# Designing a minibinder against N-acetylglutamate synthase

The target is bacterial N-acetylglutamate synthase, possibly one domain of it.

Target sequence: MEHNLDGLRMNATSTSANGVVNAETVFEFHQEGDAVWASYAGGFIQYGFLVGTIEGNALQFKYCQRQNDGVLDGGSSVGEVQRNDGRTRIIERFDWASREGGGENIFEEIDDT

Starting binder, the first baseline: MLEERAERLRVAREILEDMEEFVEEVRRRRGGRVSESAVRSMREHLDEMRRRVEEAEELLEEERRRRE

The predicted pose of the binder on its target:
Amino acid sequence: MEHNLDGLRMNATSTSANGVVNAETVFEFHQEGDAVWASYAGGFIQYGFLVGTIEGNALQFKYCQRQNDGVLDGGSSVGEVQRNDGRTRIIERFDWASREGGGENIFEEIDDT
Amino acid sequence: MLEERAERLRVAREILEDMEEFVEEVRRRRGGRVSESAVRSMREHLDEMRRRVEEAEELLEEERRRRE
């Protein structure tokens, strides 16, 4: 099944202790073909950007971000894109490159209504 | 402390450079799967991130000079 992330606004509704994104961090996703990218900000994130690919439900990307303490970090992630009752969810496993550790985030579409 | 910050920044720059290379590979692929405006959008975000990396590198270098 092909997924289309273009135009989705998502936040992290579940985060591991090693993660720095949270529900205040808004991700704005874009997609053309198999290329996916997103910018994100909010919470502890001043500015972040990710780029990667999606094949089927499997998302792979690298990210780089500047945090509110002025420090930059980056890493890579894989994600499983799911669709439940017309809503998209991404189960992400991230792995820091610039610091130790990794974890899991769950992203869901933001309901503005 | 400075050494740890410098290492994190160096690694973050490497990740940024990988991301920039990815976008250039997307741009080079024939068949028109990704539009020029999408490539431009990705490049603008990466340019913004590179500016932040360079600013952090300048600040770190200034701190090193102060400790001498």

Every structure and every binding effect described here is a computed prediction; nothing has been measured.

## Arginine in place of Glu48

Problem: Glu48 sits on the binder's second helix, against the target's Tyr47. Put arginine there. Is this candidate predicted to gain or lose affinity?

Solution: Likely neither; predicted affinity holds, and the baseline stays as it was. Arg48 still lies against Tyr47, although the binder's Arg52 loses its own contact with that residue. Both side chains are long enough to cover the tyrosine, which may be why the charge matters little.

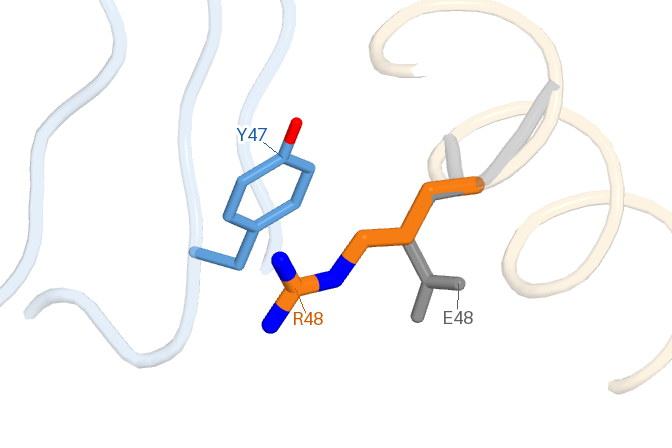
Arginine (orange) in place of Glu48 (gray), with the target's Tyr47 in blue. The close-ups each come from a single predicted structure, whose polar contacts are dashed; the discussion ignores those that don't recur across predictions.

## Threonine in place of Ala56

Problem: Ala56, further along helix 2, only grazes the target's Leu72. Threonine adds a methyl and a hydroxyl group. Would this candidate be expected to bind more tightly or more loosely than the baseline?

Solution: More tightly, by prediction, so Thr56 joins the baseline. It rests against Leu72 and hydrogen-bonds to the target's Arg66. The likely reason is that threonine offers both a polar group and a little more surface, where alanine has only a methyl.

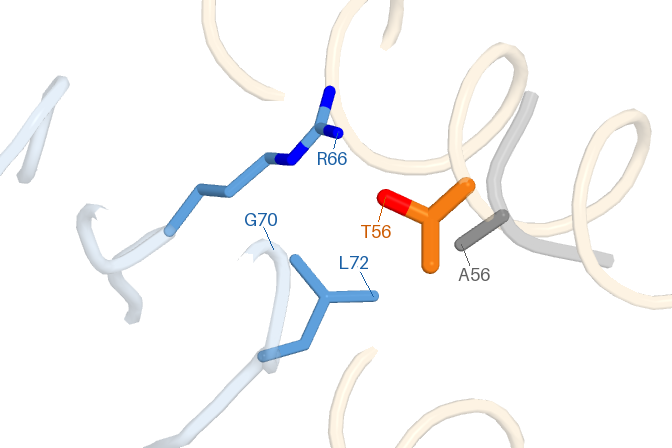
Threonine in place of Ala56, near the target's Arg66, Gly70 and Leu72.

## Phenylalanine in place of Arg5 and Met42, lysine in place of Glu48

Problem: Arg5, on helix 1, skims the target's Gly70 and Val71. Met42, on helix 2, covers Trp37, and Glu48 covers Tyr47. Rate the three swaps together: predicted to help, hurt or be neutral?

Solution: Hurts, and by a wide margin in the prediction; the baseline stands. Yet Phe42 keeps Trp37 and adds Phe49 and Val51, Phe5 meets Val71, and Lys48 stays on Tyr47. Elsewhere, the binder's Asp18 and Met19 lose contact with the target's Lys62. The contacts don't settle which swap is to blame.

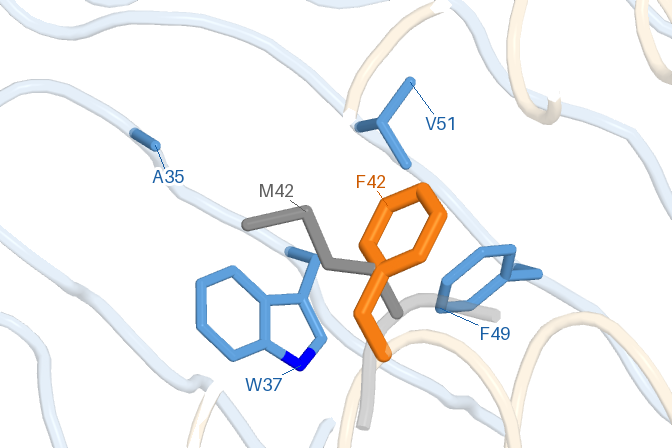
Phenylalanine in place of Met42, with the target's Ala35, Trp37, Phe49 and Val51.

## Glycine in place of Val23

Problem: Val23 sits on helix 1 and makes only slight contact with the target's Val51. Glycine removes the side chain entirely. Is the candidate predicted to gain or lose affinity?

Solution: Likely to lose affinity, by prediction, so valine stays. Gly23 has no steady contact with the target, and Thr56 loses its hydrogen bond to Arg66 some distance away. Glycine is flexible and may loosen the helix, which would cost more than the small contact itself.

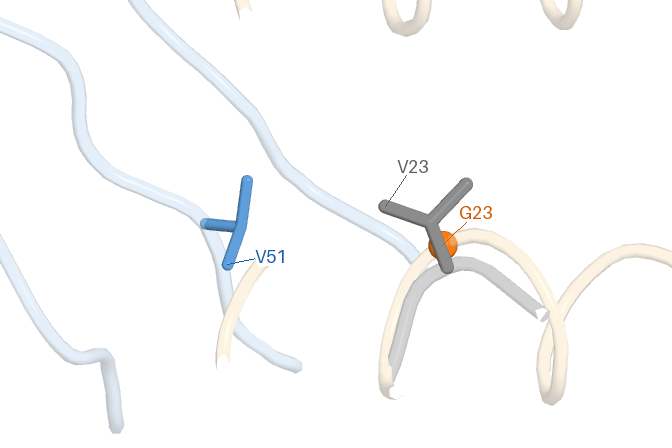
Glycine in place of Val23, near the target's Val51.

## Threonine in place of Ser35, glycine in place of Ala38, leucine in place of Arg52

Problem: Ser35, in the loop between the helices, hydrogen-bonds to the target's Glu32 through both backbone and side chain. Ala38, early in helix 2, touches Glu32 and Trp37. Arg52 hydrogen-bonds to Gln46 and lies along Tyr47 and Arg66. Would this candidate be expected to bind more tightly or more loosely than the baseline?

Solution: More tightly, in the prediction, and all three swaps join the baseline. Thr35 keeps both hydrogen bonds and adds packing against Glu32. Gly38 touches less than alanine did. Leu52 gives up the bond to Gln46 but still covers Tyr47 and Arg66, perhaps helped by its greasy side chain. The gain belongs to the trio; no single swap can claim it.

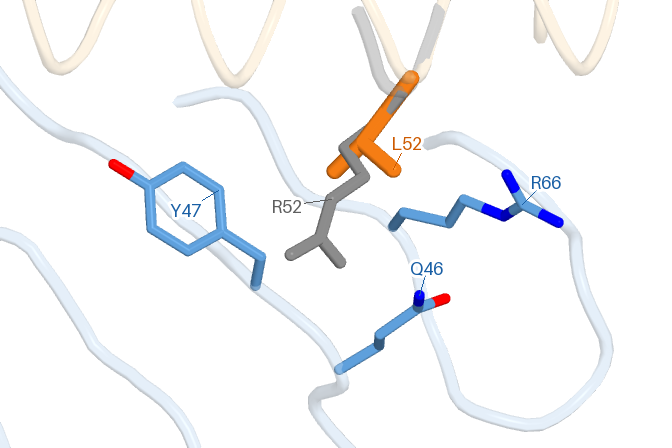
Leucine in place of Arg52, with the target's Gln46, Tyr47 and Arg66.

## Tryptophan in place of Arg8

Problem: Arg8, on helix 1, forms a salt bridge with the target's Asp73 and touches Val71 and Ser98, though the target's like-charged Arg99 is close. Rate tryptophan here: predicted to help, hurt or be neutral?

Solution: Hurts, according to the prediction, and Arg8 stays. Trp8 touches only Val71. Tryptophan carries no charge, so the salt bridge with Asp73 is gone, and that is the probable cost.

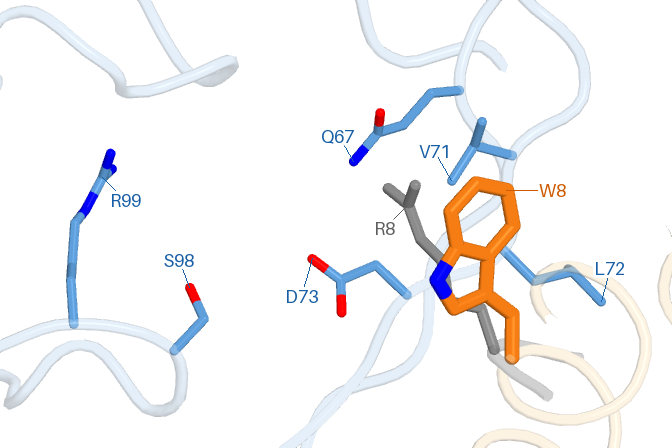
Tryptophan in place of Arg8, with the target's Gln67, Val71, Leu72, Asp73, Ser98 and Arg99.

## Proline in place of Arg33, asparagine in place of Ser41, arginine in place of Glu48

Problem: Arg33, in the loop, hardly meets the target's Glu32 and Gly33. Ser41, on helix 2, hydrogen-bonds to Trp37 and packs against it, while Glu48 covers Tyr47. Is the candidate predicted to gain or lose affinity?

Solution: Likely neither; the predicted affinity is about the same, and the baseline is unchanged. Pro33 makes firmer contact with Glu32 and Gly33, Asn41 keeps the hydrogen bond but not the packing, and Arg48 stays on Tyr47. The main contacts survive, which fits the result.

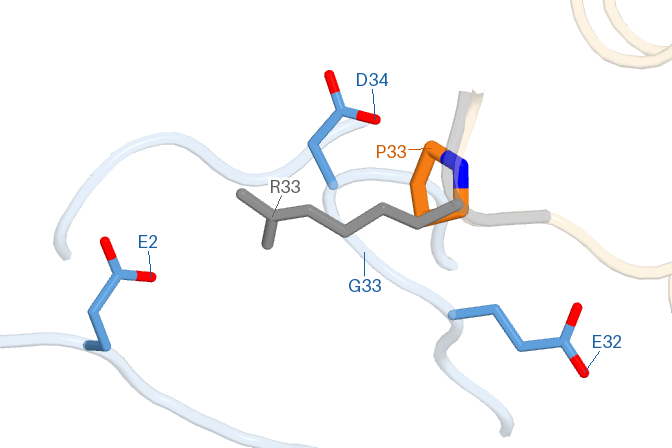
Proline in place of Arg33, with the target's Glu2, Glu32, Gly33 and Asp34.

## Isoleucine in place of Arg29

Problem: Arg29 lies in the loop and forms a salt bridge with the target's Asp34. Would a candidate with isoleucine there be expected to bind more tightly or more loosely than the baseline?

Solution: More loosely, by prediction, so the arginine stays. Ile29 finds no steady contact on the target. An uncharged side chain cannot answer Asp34's negative charge, which probably explains the loss.

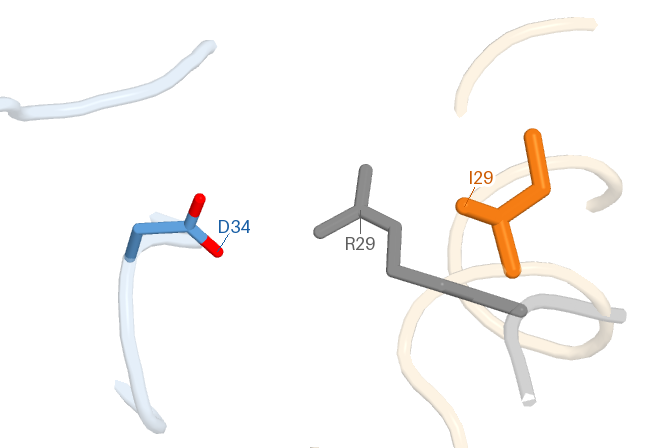
Isoleucine in place of Arg29, near the target's Asp34.

## Arginine in place of Glu48, on the newer baseline

Problem: The first swap returns, now alongside Thr35, Gly38, Leu52 and Thr56. Glu48 still rests on the target's Tyr47. Rate arginine here: predicted to help, hurt or be neutral?

Solution: Neutral, in the prediction, and the baseline keeps Glu48. Arg48 takes over the contact with Tyr47 and nothing else changes. As before, a long side chain of either charge seems to serve.

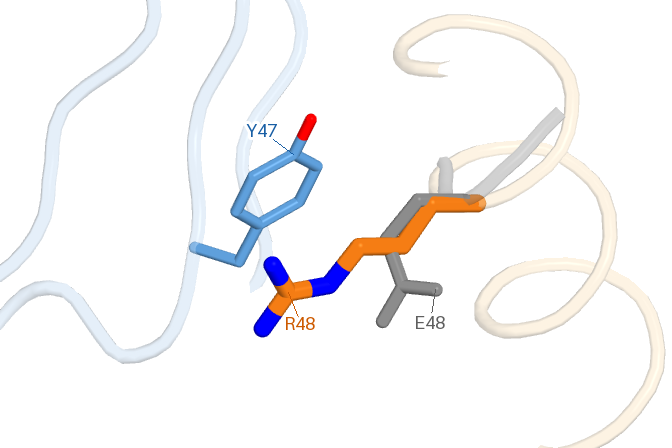
Arginine in place of Glu48 on the newer baseline, with the target's Tyr47.

## Asparagine in place of Ser41

Problem: Ser41 hydrogen-bonds to the target's Trp37 and packs against it. Asparagine is larger but also polar. Is this candidate, with its single swap, predicted to gain or lose affinity?

Solution: Likely neither; predicted affinity holds and serine remains. Asn41 keeps the hydrogen bond to Trp37 while losing the packing. Preserving that polar link may be enough.

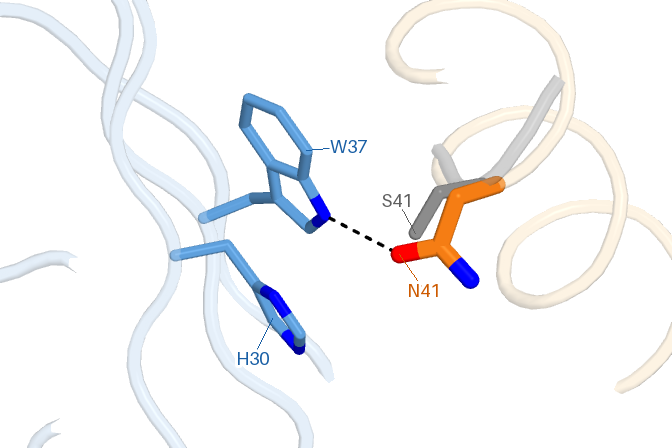
Asparagine in place of Ser41, near the target's His30 and Trp37.

## Proline in place of Arg33, arginine in place of Glu48, alanine in place of Arg66

Problem: The binder's Arg33 barely reaches the target's Glu32 and Gly33, and its Glu48 covers Tyr47. The binder's own Arg66, near the end of helix 2, has no steady contact. Would this candidate be expected to bind more tightly or more loosely than the baseline?

Solution: Neither; it is predicted to bind about as well, and the baseline stays. Pro33 again settles on Glu32 and Gly33, Arg48 holds Tyr47, and Ala66 touches nothing, just like the arginine before it. With little lost, little change is unsurprising.

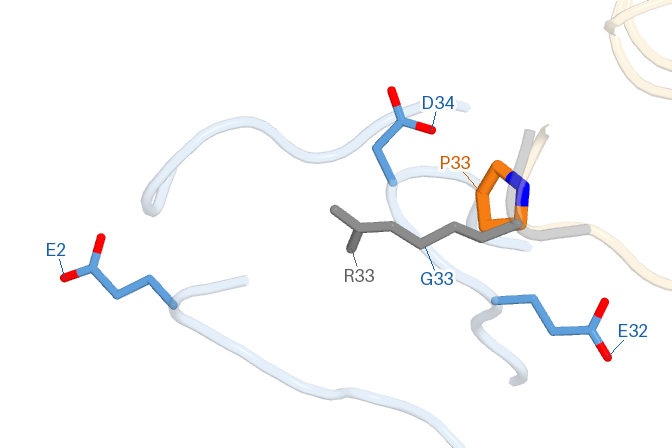
Proline in place of Arg33, with the target's Glu2, Glu32, Gly33 and Asp34.

## Isoleucine in place of Leu9

Problem: Leu9, on helix 1, packs against the target's Leu72. Isoleucine has the same size but a different branching. Rate it: predicted to help, hurt or be neutral?

Solution: Neutral, by prediction; leucine stays in the baseline. Ile9 touches Leu72 only lightly, while the binder's Arg8 gains a hydrogen bond to that residue's backbone. The site remains greasy, which may be what counts.

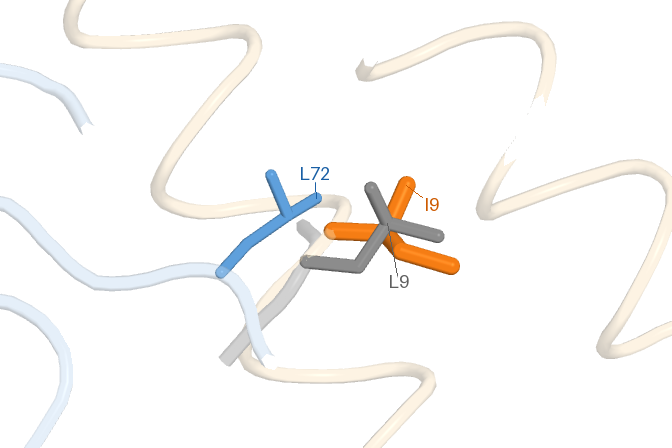
Isoleucine in place of Leu9, with the target's Leu72.

## Alanine in place of Ser41, lysine in place of Met49, threonine in place of Val53

Problem: All three sit on helix 2. Ser41 bonds to the target's Trp37, Met49 spreads over Tyr47, Gly48, Cys64 and Gln65, and Val53 packs on Leu72. Is the candidate predicted to gain or lose affinity?

Solution: Likely to lose affinity, in the prediction, so none is kept. The whole binder shifts on the target. Lys49 hydrogen-bonds to Ser39 and Thr53 to Tyr47, but Ala41 loses its bond to Trp37 and Arg8 its salt bridge with Asp73. Trading greasy side chains for polar ones may have unsettled the fit, though the swaps can't be separated.

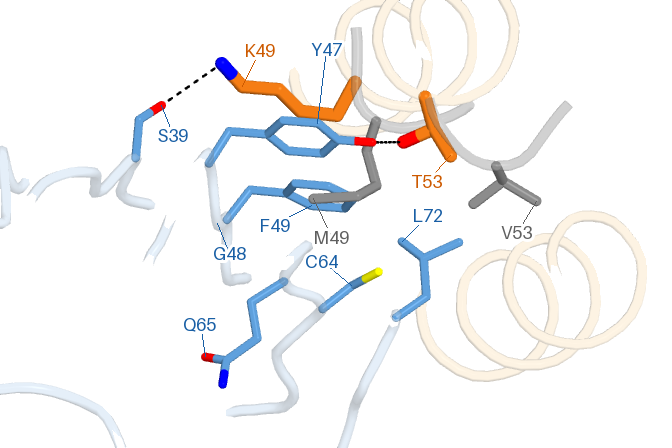
Lysine in place of Met49 and threonine in place of Val53, with the target's Ser39, Tyr47, Gly48, Phe49, Cys64, Gln65 and Leu72.

## Serine in place of Ala12

Problem: Ala12, on helix 1, fits against the target's Leu72 and Asp73. Serine adds one hydroxyl group. Would this candidate be expected to bind more tightly or more loosely than the baseline?

Solution: Neither; predicted binding is about equal, and alanine stays. Ser12 keeps both contacts and hydrogen-bonds to the backbone of Leu72, Asp73 and Gly74, yet the contacts don't show why these bonds bring no gain.

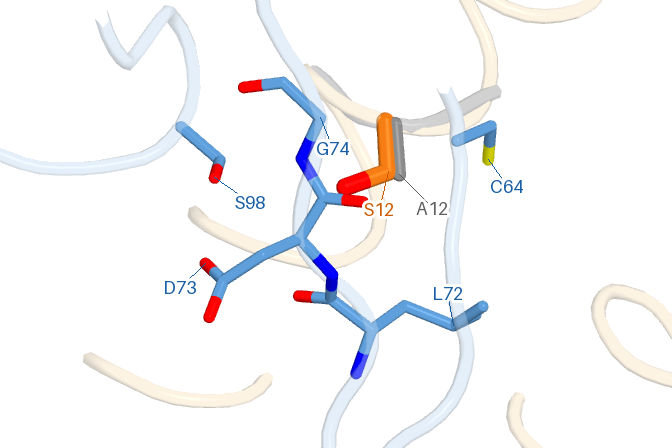
Serine in place of Ala12, with the target's Cys64, Leu72, Asp73, Gly74 and Ser98.

## Serine in place of Leu9, glutamate in place of Thr35, glutamine in place of Thr56

Problem: Leu9 packs on the target's Leu72, Thr35 bonds to and packs on Glu32, and Thr56 joins Arg66 and Leu72. Rate the three swaps together: predicted to help, hurt or be neutral?

Solution: Hurts, by prediction, and the baseline holds. Gln56 keeps its hydrogen bond to Arg66 and adds Gly70, but Ser9 only brushes Leu72 and Glu35 loses its steady contacts. Glutamate facing the target's Glu32 sets like charges against each other, a plausible part of the cost.

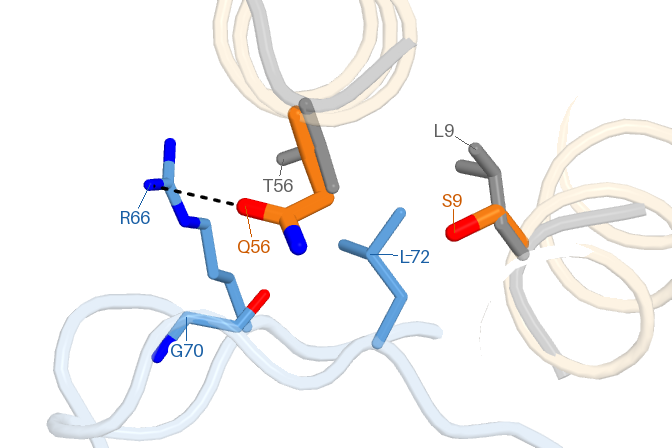
Glutamine in place of Thr56 and serine in place of Leu9, with the target's Arg66, Gly70 and Leu72.

## Threonine in place of Ala12, glutamine in place of Glu48, arginine in place of Leu59

Problem: Ala12 packs on the target's Leu72 and Asp73, Glu48 on Tyr47, and Leu59, late in helix 2, barely meets Arg66. Is the candidate predicted to gain or lose affinity?

Solution: Likely neither; predicted affinity holds, with the baseline unchanged. Thr12 adds Cys64 and hydrogen bonds to the backbone of Asp73 and Gly74, and Gln48 stays on Tyr47. Arg59 comes near the like-charged Arg66. Gains and costs may cancel, but the contacts can't prove it.

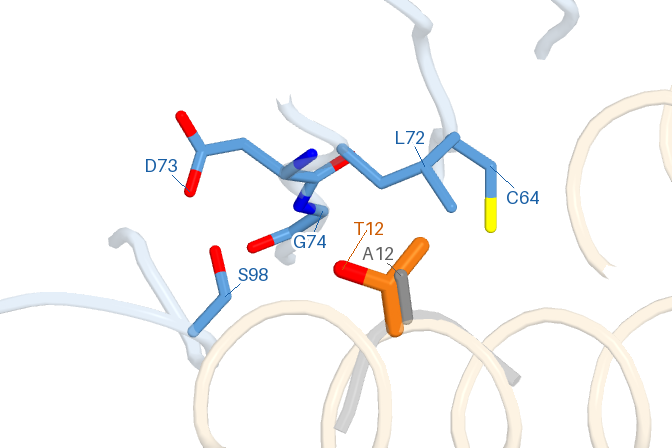
Threonine in place of Ala12, with the target's Cys64, Leu72, Asp73, Gly74 and Ser98.

## Tryptophan in place of Arg5

Problem: Arg5, near the start of helix 1, now packs on the target's Val71. Would a candidate with tryptophan there be expected to bind more tightly or more loosely than the baseline?

Solution: More loosely, in the prediction, so Arg5 stays. Trp5 has no steady contact with the target. Its bulky, rigid ring may simply not fit where the flexible arginine did.

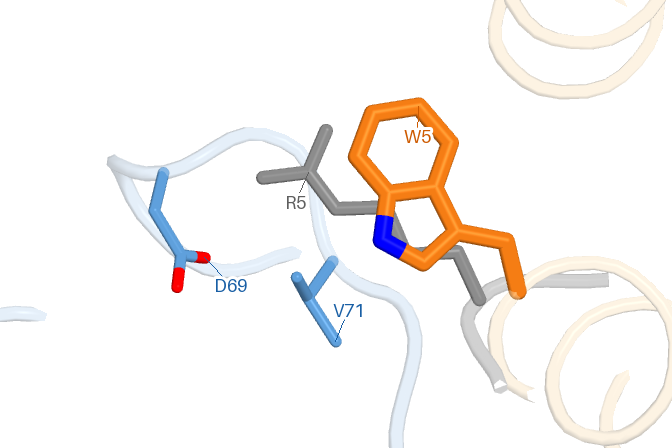
Tryptophan in place of Arg5, near the target's Asp69 and Val71.

## Valine in place of Leu9

Problem: Leu9 packs on the target's Leu72. Valine is greasy too, but shorter. Rate it: predicted to help, hurt or be neutral?

Solution: Neutral, by prediction, and leucine remains. Val9 still packs on Leu72, so the greasy contact probably tolerates a smaller partner.

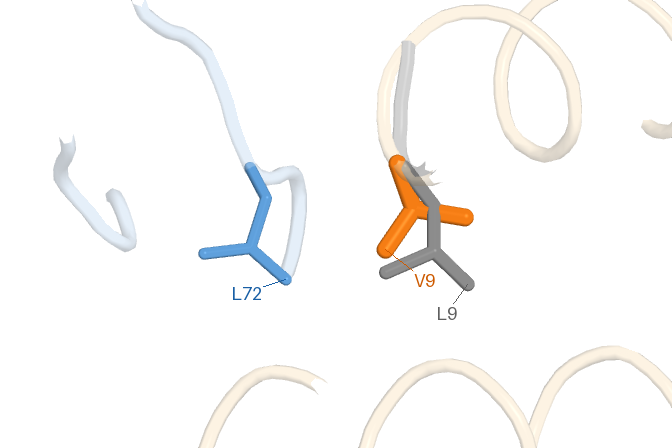
Valine in place of Leu9, with the target's Leu72.

## Glutamine in place of Ala12, alanine in place of Met42, arginine in place of Glu55

Problem: Ala12 packs on the target's Leu72 and Asp73, Met42 on Trp37 and Phe49, and Glu55, on helix 2, forms a salt bridge with Arg66. Is the candidate predicted to gain or lose affinity?

Solution: Likely to lose affinity, and by a large predicted margin; nothing is carried forward. Gln12 adds Cys64 and a hydrogen bond to the backbone of Asp73, but Ala42 drops Phe49 and Arg55 has no steady contact. Arginine cannot pair with the like-charged Arg66, one likely cost among three inseparable swaps.

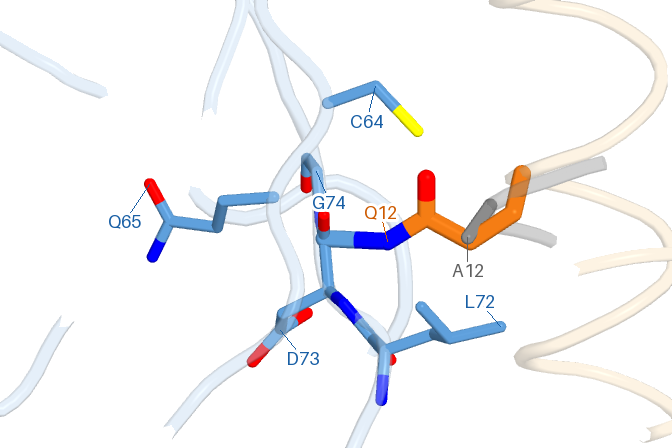
Glutamine in place of Ala12, with the target's Cys64, Gln65, Leu72, Asp73 and Gly74.

## The final design

The best predicted design is the baseline carrying Thr35, Gly38, Leu52 and Thr56. It is predicted to bind better than the starting binder.

Final binder: MLEERAERLRVAREILEDMEEFVEEVRRRRGGRVTESGVRSMREHLDEMRRLVEETEELLEEERRRRE

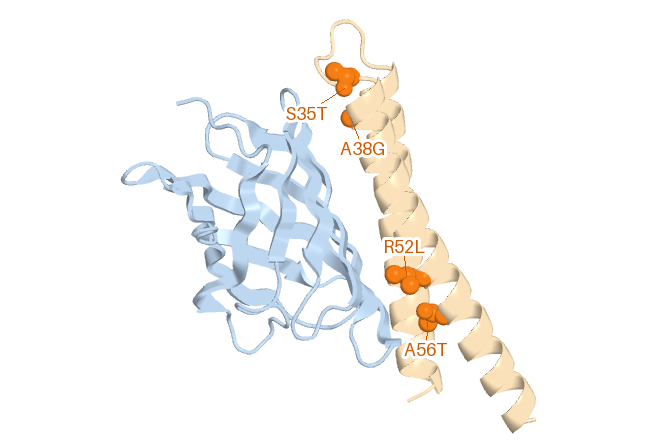
The whole final complex, with the target in pale blue, the binder in pale orange and the changed side chains as orange spheres.

## What this target wants from a binder

The predictions favor charge where the target offers a partner. Arg8 facing Asp73 and Arg29 facing Asp34 each lose predicted affinity when replaced by an uncharged side chain. Glu55 facing Arg66 looks valuable too, though it was only changed alongside others.

They favor a greasy residue at position 9 against Leu72, where leucine, isoleucine and valine do equally well. Met42 over Trp37 and Phe49, and Met49 over Tyr47 and Cys64, look worth keeping, but the evidence comes only from combined swaps. Thr56, which meets both Arg66 and Leu72, is the clearest single improvement. Thr35, Gly38 and Leu52 are favored as a set.

Some positions are forgiving. Position 48 accepts glutamate or arginine against Tyr47, position 41 accepts serine or asparagine beside Trp37, and position 12 accepts alanine or serine.

What to avoid, on these predictions, is tryptophan at positions 5 and 8 and glycine at position 23. Glutamate at position 35, close to the target's Glu32, is also suspect, though it was never tried alone. Extra contacts are no guarantee either: several candidates gained them without any predicted benefit.